The target is an archease domain-containing protein from unclassified Chloroflexota.

Target sequence: MWRKRERYWHRLKRFEEIPHTADWSFRAFGRDLRELFANAAFAMFALEGAVPSESEIARDVEVDGIDYESLLVNWLSELLYMQESNRETYHRFEIESLSPNALQAQVFGAPNGKIEKIIKAATYHNLKIEQTPEGWEAVVVVDV

Starting binder sequence: MDLIYELVDEVNGVSLEIYRDGGDFEIKLFDEDGDELSSFDNDQSDEEMEEFLDLVKQKSPSAYRFARAYIMYNR

Modelled complex:
């Protein structure tokens, strides 16, 4: 059995000469696509390090797409737009419906007081959504 | 427990993994060689949590923000 970390670290060292377009990436997992999309959103806002106020605010979200990859980027992008527009951060994401073409969700957050690092965009760079024996995974690169 | 997050901090040479089984979770910090530096599970004390988070913060600001957020919202 190959050790994922050892192989991953060695491969990354060899790619240091390849241009990178973003500061941060993460891999998220879900047992199904609804969970994956919720977990990806959580990861994105967790990386910003916002310290939320005590209030909890709920927002309804609807986005569309032409495939799951475009839907994921549109989902994350809408959440970033909402964060900027409402001056909020989000930490709980309930996906109500999900198909390759549409997503409906309710998201929960609070007015943000201070964001340690602002994410400007979710990108298509190295974007990958793959089915695994345990469910689904996605690699997401964000622009800061 | 199932792996639900992997964050790699290439600059600081560490990675963070989060595992979950229902209401139980475990967070593990690894060095660039894949050796576990520390771990935290949600049954441990607040003091043990703070010790874990202090170590994570020392190694990686991004891993620290991620671990802190996960614990804050899921413990």
């Amino acid at each position: 059995m190959w050790r994922k970390r050892e192989r991953y670290w060695h491969r990354l060292k060899r790619f240091e000469e390849i241009p990178h377009t973003a500061d941060w990436s993460f891999r998220a997992f879900g047992r199904d696509l609804r969970e994956l999309f919720a977990n990806a959103a959580f990861a994105m806002f967790a990386l910003e390090g916002a310290v939320p106020s005590e209030s909890e605010i709920a927002r309804d979200v609807e986005v569309d797409g032409i495939d799951y990859e475009s839907l994921l980027v549109n989902w994350l992008s809408e959440l970033l737009y909402m964060q900027e527009s409402n001056r909020e951060t989000y930490h709980r994401f309930e996906i109500e419906s999900l198909s390759p073409n549409a997503l409906q969700a309710q998201v929960f957050g609070a007015p943000n007081g201070k964001i340690e690092k602002i994410i400007k965009a979710a990108t298509y760079h190295n974007l990958k959504i793959e089915q695994t024996p345990e469910g689904w995974e996605a690699v997401v690169v964000v622009d800061v | 427990m199932d792996l639900i997050y992997e964050l790699v901090d290439e600059v600081n040479g560490v990675s963070l993994e989060i595992y979950r089984d229902g209401g139980d979770f475990e967070i593990k910090l690894f060095d660039e060689d894949g050796d576990e530096l520390s771990s935290f599970d949600n049954d441990q004390s607040d003091e043990e949590m703070e010790e874990f988070l202090d170590l994570v913060k020392q190694k990686s600001p991004s891993a620290y923000r991620f671990a802190r957020a996960y614990i804050m919202y899921n413990r």

All structures and effects on binding here are computed predictions, not measurements.

The starting binder serves as the template, and the first mutant carries F66S. F66, in the binder's second helix, rests against target helix residues A43, A46 and L47. The substitution is predicted to be strongly deleterious. The mutant cannot be placed reliably on the target, probably because a small, polar serine leaves this hydrophobic patch uncovered.

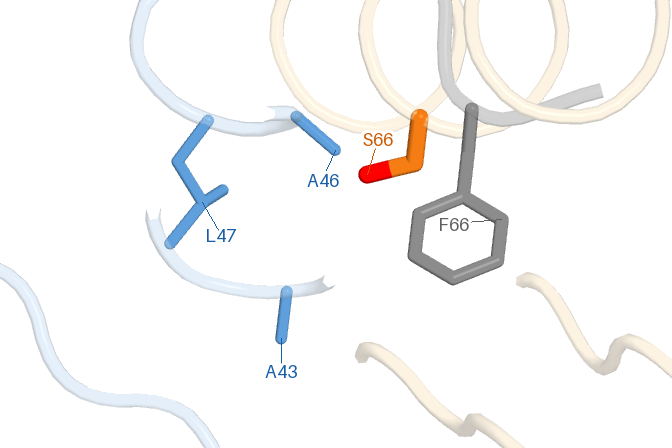
Binder substitution F66S beside target A43, A46 and L47, with the old side chain in gray, the new one in orange and target residues in blue. Throughout, dashed lines are the polar contacts of just the one model drawn; the text follows the consensus of the predictions, so the two can differ.

E32D+F66D changes the same helix position along with binder loop residue E32, which lies against target W9. This mutant underperforms the template by a wide margin in silico. No dependable binding pose emerges. Burying a carboxylate among nonpolar side chains is a likely cause, although the share of E32D cannot be separated out.

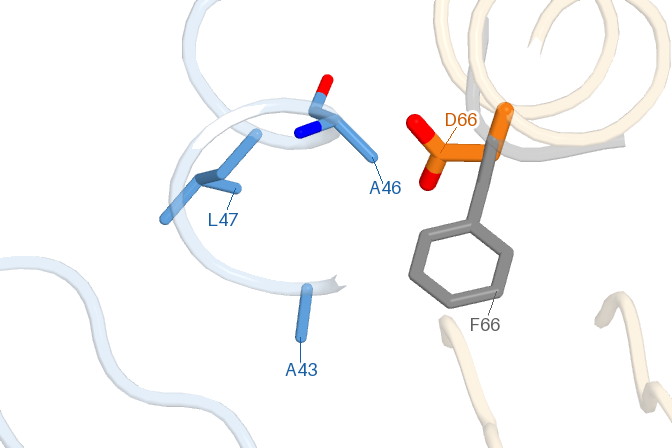
F66D with target A43, A46 and L47.

F30L alters a residue in the binder's third strand that only grazes target R5. It is predicted to be neutral and is not kept. L30 has no lasting contact, and the binder shifts so that its V8 meets target W2 and its E10 forms a salt bridge with target R7. The ring appears dispensable.

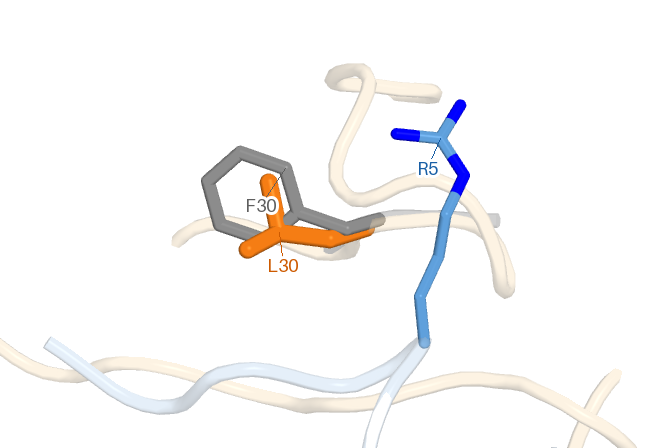
F30L next to target R5.

In the binder's first strand, L3S replaces a leucine that leans on target F29. The mutant performs about as well as the template in silico, and L3 stays. Serine only brushes F29, which suggests that this side-chain packing contributes little.

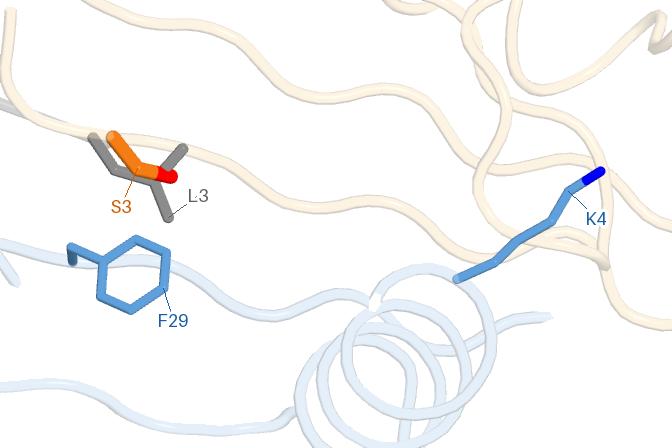
L3S with target K4 and F29.

R65K+A69V changes two residues in the second helix. Binder R65 contacts target W24, G49 and E116 and hydrogen-bonds to the backbone of target L47, while binder A69 sits on target A46. The pair is predicted to be neutral, leaving the template unchanged. K65 retains only G49, whereas V69 touches both A46 and G49. The pose moves, with binder E17 gaining a salt bridge to target R7 and binder R68 losing one to target E116. Gains and losses may roughly cancel.

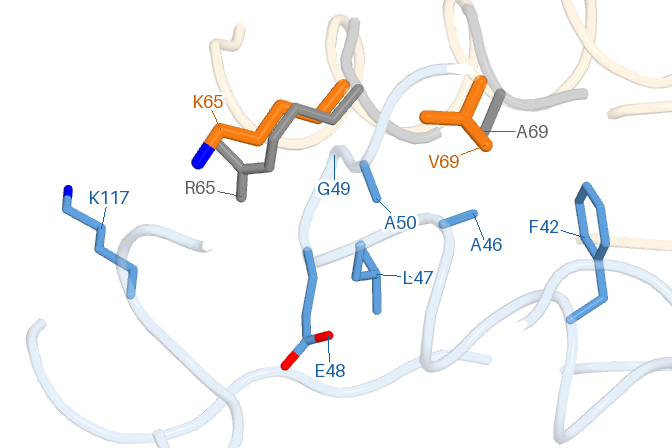
R65K+A69V among target F42, A46, L47 and G49.

F66Y adds a hydroxyl to the binder ring that covers target A43, A46 and L47. The result is a far poorer predicted binder, with no trustworthy placement on the target. The site seems to have either no room for the extra atom or no way to satisfy a buried polar group.

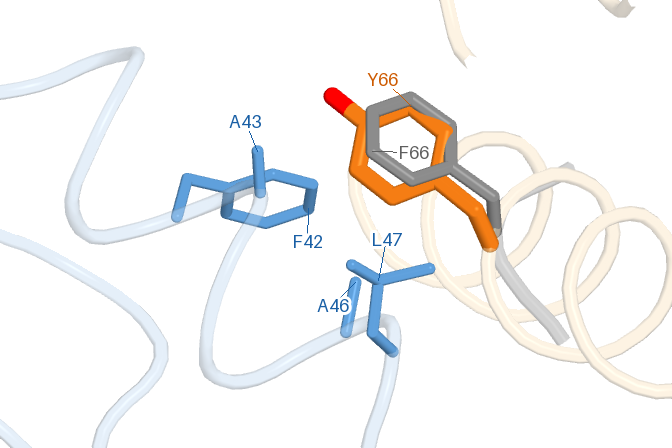
F66Y with target F42, A43, A46 and L47.

F66P puts proline in place of that phenylalanine, over the same target patch. It is predicted to be severely deleterious. Again the complex has no reliable geometry. Proline lacks the backbone NH needed for helical hydrogen bonding, so it may distort the second helix as well as remove packing.

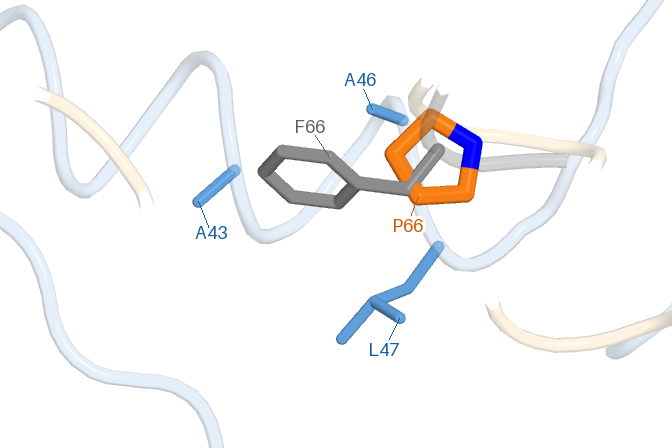
F66P facing target A43, A46 and L47.

D2R reverses a charge at the start of the first strand, where binder D2 makes marginal contact with target R31. The mutant outperforms the template in silico and takes its place. R2 now lies against R31, despite their shared positive charge. Arginines can stack on one another, and the added contact may outweigh the repulsion, perhaps helped by nearby acidic residues such as target E35.

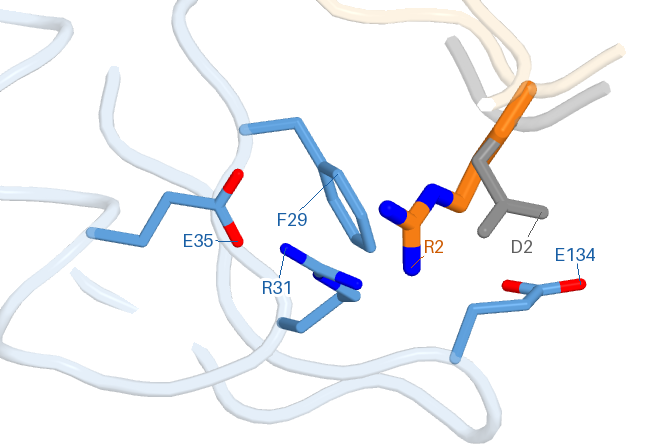
D2R with target F29, R31, E35 and E134.

L7V+R65K is built on the D2R template. Binder L7, in the first strand, contacts target L47, while binder R65 touches target W24, L47, G49, E116 and K117 and hydrogen-bonds to the L47 backbone. This mutant is a poorer predicted binder and is dropped. V7 only skims target S25, F26 and L47. K65 keeps L47 and G49 without the hydrogen bond, and binder R68 again loses its salt bridge to target E116. Both shorter side chains probably loosen the fit around L47, but neither effect is isolated.

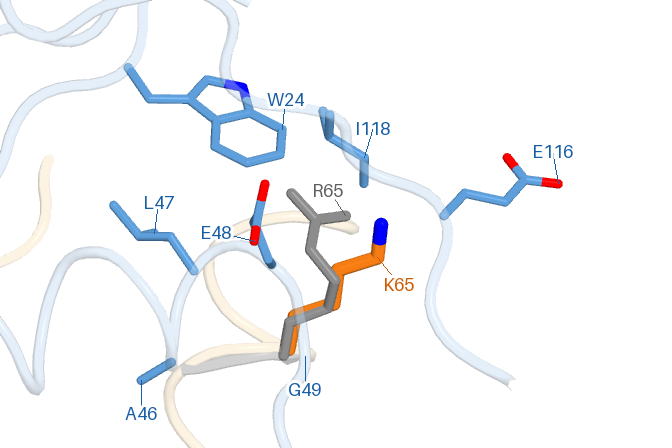
R65K with target W24, L47, G49 and E116.

Y5L+V11E combines a first-strand substitution with one in the following loop. Binder Y5 contacts target A28, N39, F42 and A43 and hydrogen-bonds to the N39 backbone, while binder V11 scarcely reaches target A22. The pair is predicted to be strongly beneficial, and both substitutions join the template. L5 keeps A28, N39 and A43, and E11 has no stable partner. Elsewhere, binder R2 gains a salt bridge to target E35, and binder E6 and V8 settle against target Y8 and L12, respectively. The smaller leucine may let the whole strand seat better, though a contribution from V11E cannot be excluded.

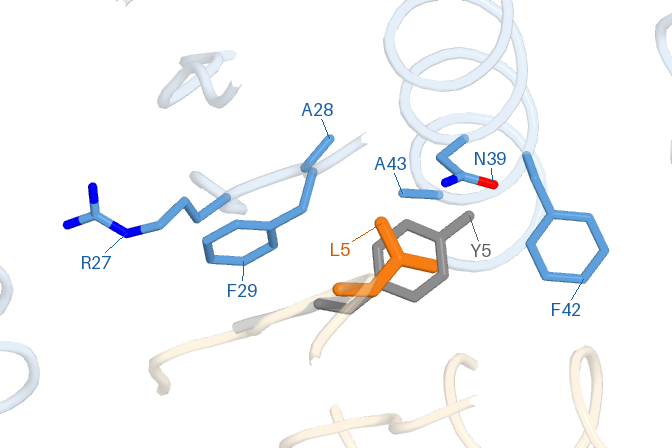
Y5L among target A28, N39, F42 and A43.

F30L is tried on this template, in which binder F30 rests against target R5. Predicted binding is essentially unchanged, so F30 is retained. Leucine makes no persistent contact, and the matching outcome in two backgrounds suggests that the ring's contact with R5 matters little.

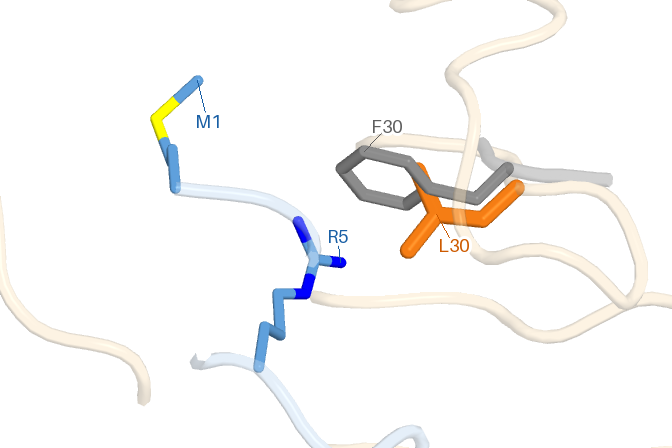
F30L with target M1 and R5.

L5I+E6W alters neighbors in the first strand. Binder L5 sits on target A28, N39 and A43. Binder E6 touches target Y8 and holds target R27 through both a backbone hydrogen bond and a salt bridge. In silico, the mutant greatly underperforms the template. I5 keeps only A43, while W6 contacts Y8 and R27 and preserves the backbone bond but cannot form the salt bridge. The pose shifts, taking binder V8 off target Y8 and bringing binder E10 against target K13. A poorly fitting beta-branched side chain, the lost charge pair or both could be responsible.

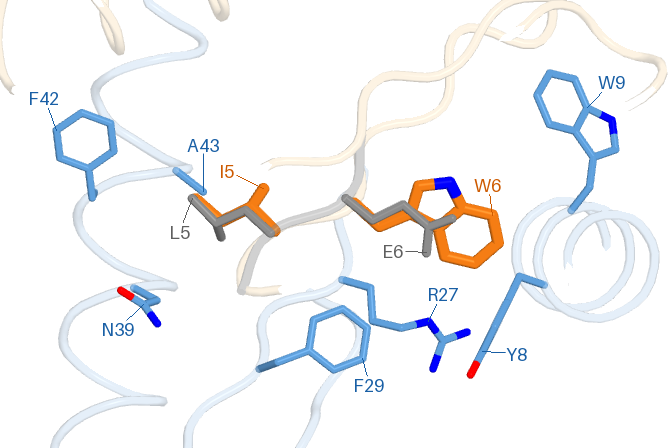
L5I+E6W with target Y8, R27, N39 and A43.

S62W enlarges a second-helix residue that lightly touches target L47. The substitution is predicted to be deleterious and is not carried forward. W62 reaches target W24, but binder E32 loses its contact with target W9. The bulky indole may gain its local contact at the expense of the fit elsewhere.

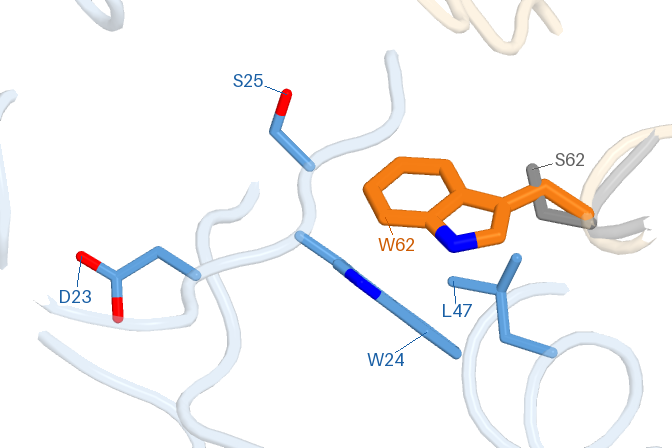
S62W beside target D23, W24, S25 and L47.

E10L replaces a binder loop glutamate that lies on target L12 and hydrogen-bonds to the backbone of target K13. This gives a much poorer predicted binder. L10 finds no steady partner and the pose moves. Binder L7 gains target F26, but binder E6 and V8 leave target Y8, and binder E32 leaves target W9. The glutamate's polar contact, which a leucine side chain cannot make, probably helps hold the loop against this target helix.

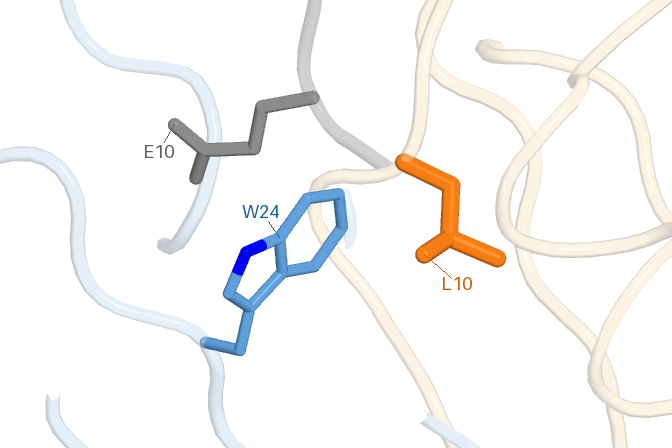
E10L with target W24, the old binder being superimposed on the new pose.

L5Y+E17L restores tyrosine where binder L5 meets target A28, N39 and A43, and replaces a second-strand glutamate that forms a salt bridge with target R5. The combination is predicted to be highly deleterious. Y5 recovers target F42 and the hydrogen bond to N39, while L17 has no lasting contact. In the shifted pose, binder E6 and V8 lose target Y8, and V8 also loses target W9. This fits the idea that leucine at position 5 seats the strand better, but the missing salt bridge could also explain the drop.

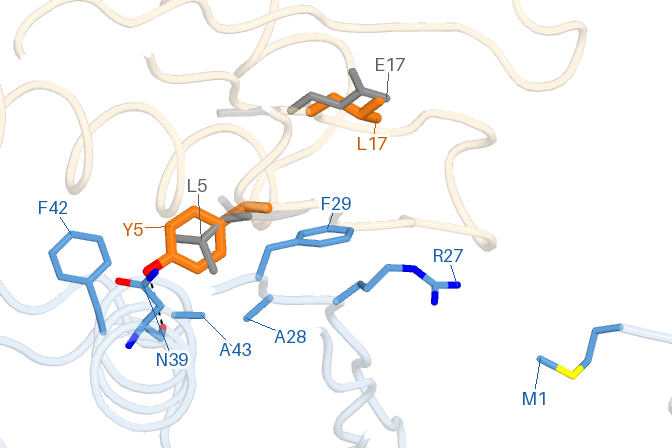
L5Y+E17L with target M1, A28, N39, F42 and A43.

L7V+Y70F changes binder L7, which contacts target L47, and second-helix residue Y70, which rests on target F42. The mutant underperforms in silico, and the template stands. F70 still meets F42, but V7 hardly reaches target S25 and L47. Binder E6 and V8 lose target Y8 and V8 loses target L12, although binder E17 gains a salt bridge to target R3. Both mutants containing L7V fare worse, which points to valine's shorter reach without proving it the cause.

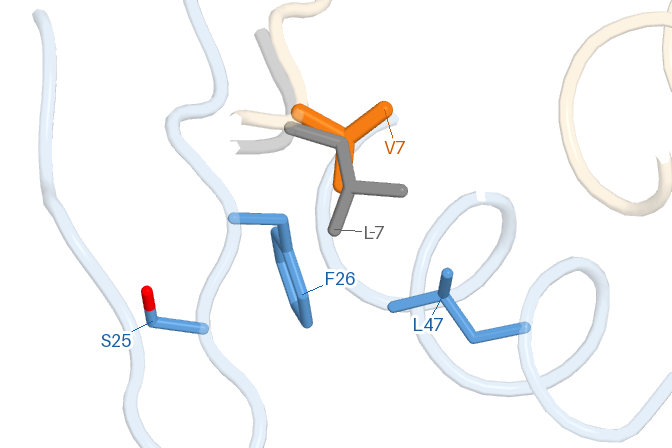
L7V near target S25, F26 and L47.

D54E lengthens an acidic residue in the binder's first helix that has no regular contact with the target. It is predicted to be neutral and is not adopted. E54 also stays clear of the interface, which likely explains the result, even though binder V8 and E32 lose their respective contacts with target Y8 and W9.

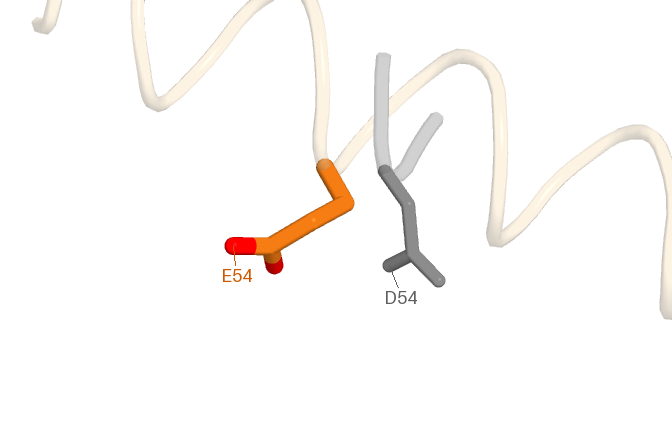
D54E, with no target residue close enough to be drawn.

Y19V replaces a second-strand tyrosine that has no consistent partner on the target. Mutant and template are on a par in silico, and Y19 is kept. Valine does not engage the target either, and it presumably suits the strand well enough to preserve the fold.

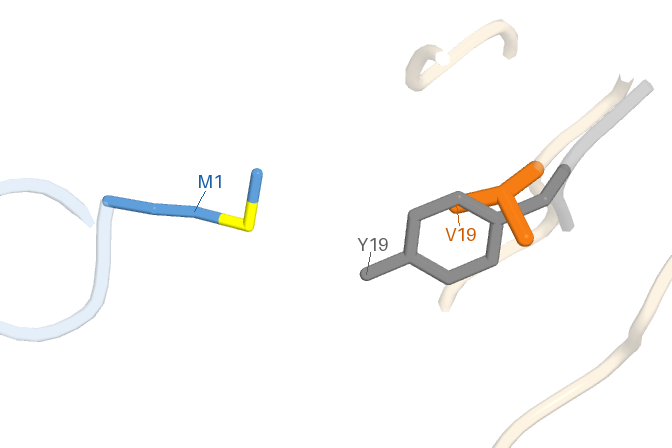
Y19V with target M1.

F66L places an aliphatic side chain where the binder's phenylalanine covers target A43, A46 and L47. The mutant is a better predicted binder and becomes the template. L66 keeps only A43, so its contacts alone do not explain the gain. Unlike serine, aspartate, tyrosine and proline, leucine is both fully nonpolar and favorable in a helix, and being smaller than phenylalanine it may let its neighbors settle more closely.

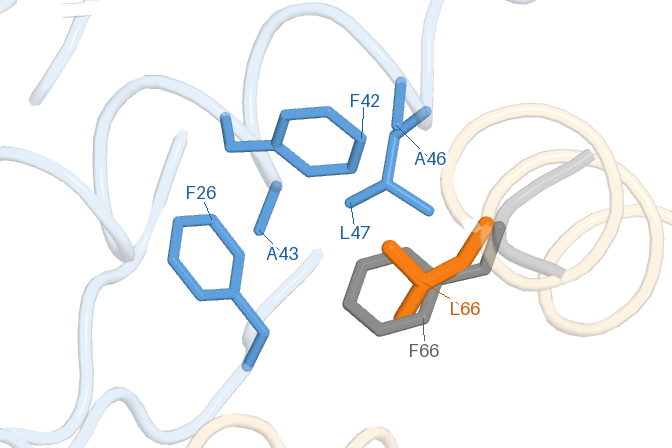
F66L among target F26, F42, A43, A46 and L47.

The best design of the series is D2R+Y5L+V11E+F66L, a far better predicted binder than the starting sequence, with a confidently modelled interface.

Final binder sequence: MRLILELVDEENGVSLEIYRDGGDFEIKLFDEDGDELSSFDNDQSDEEMEEFLDLVKQKSPSAYRLARAYIMYNR

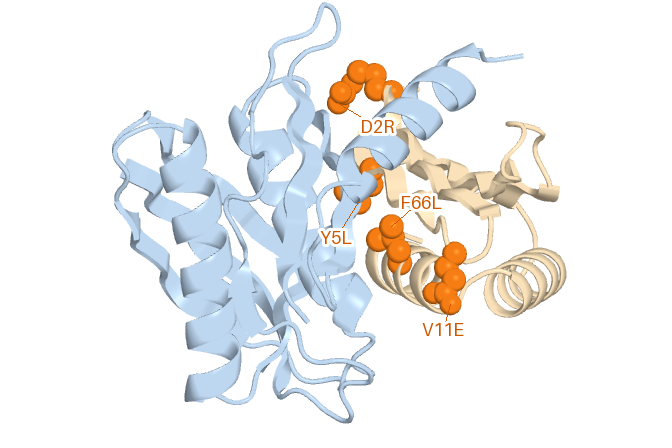
The whole final complex, with the target in pale blue, the binder in pale orange and side chains that differ from the start as orange spheres.

Against this target, the predictions favor an interface carried by the binder's first strand and second helix. Binder I4 and E6 pair through their backbones with target F29 and R27. Leucine appears to suit binder position 5, against target A28, N39 and A43, and position 7, against target F26 and L47, although both preferences rest on double mutants. Arginine is favored over aspartate at binder position 2, where it reaches target R31 and E35.

In the helix, binder position 66 calls for a nonpolar, helix-compatible side chain, with leucine ahead of phenylalanine. Around it, binder A69, Y70, M72 and Y73 cover target F42, A46, P52 and H91, while binder R65 and R68 engage the target backbone and E116. On the target's N-terminal helix, binder V8 supplies hydrophobic packing, and glutamate is strongly preferred to leucine at binder position 10. The glutamates at binder positions 6 and 17 also seem worth keeping, on less direct evidence.

Binder positions 3, 19, 30 and 54 tolerate the substitutions tried. The predictions argue against polar groups, charge or proline at position 66, tryptophan at 62 and leucine at 10, and more tentatively against beta-branched residues at 5 and 7.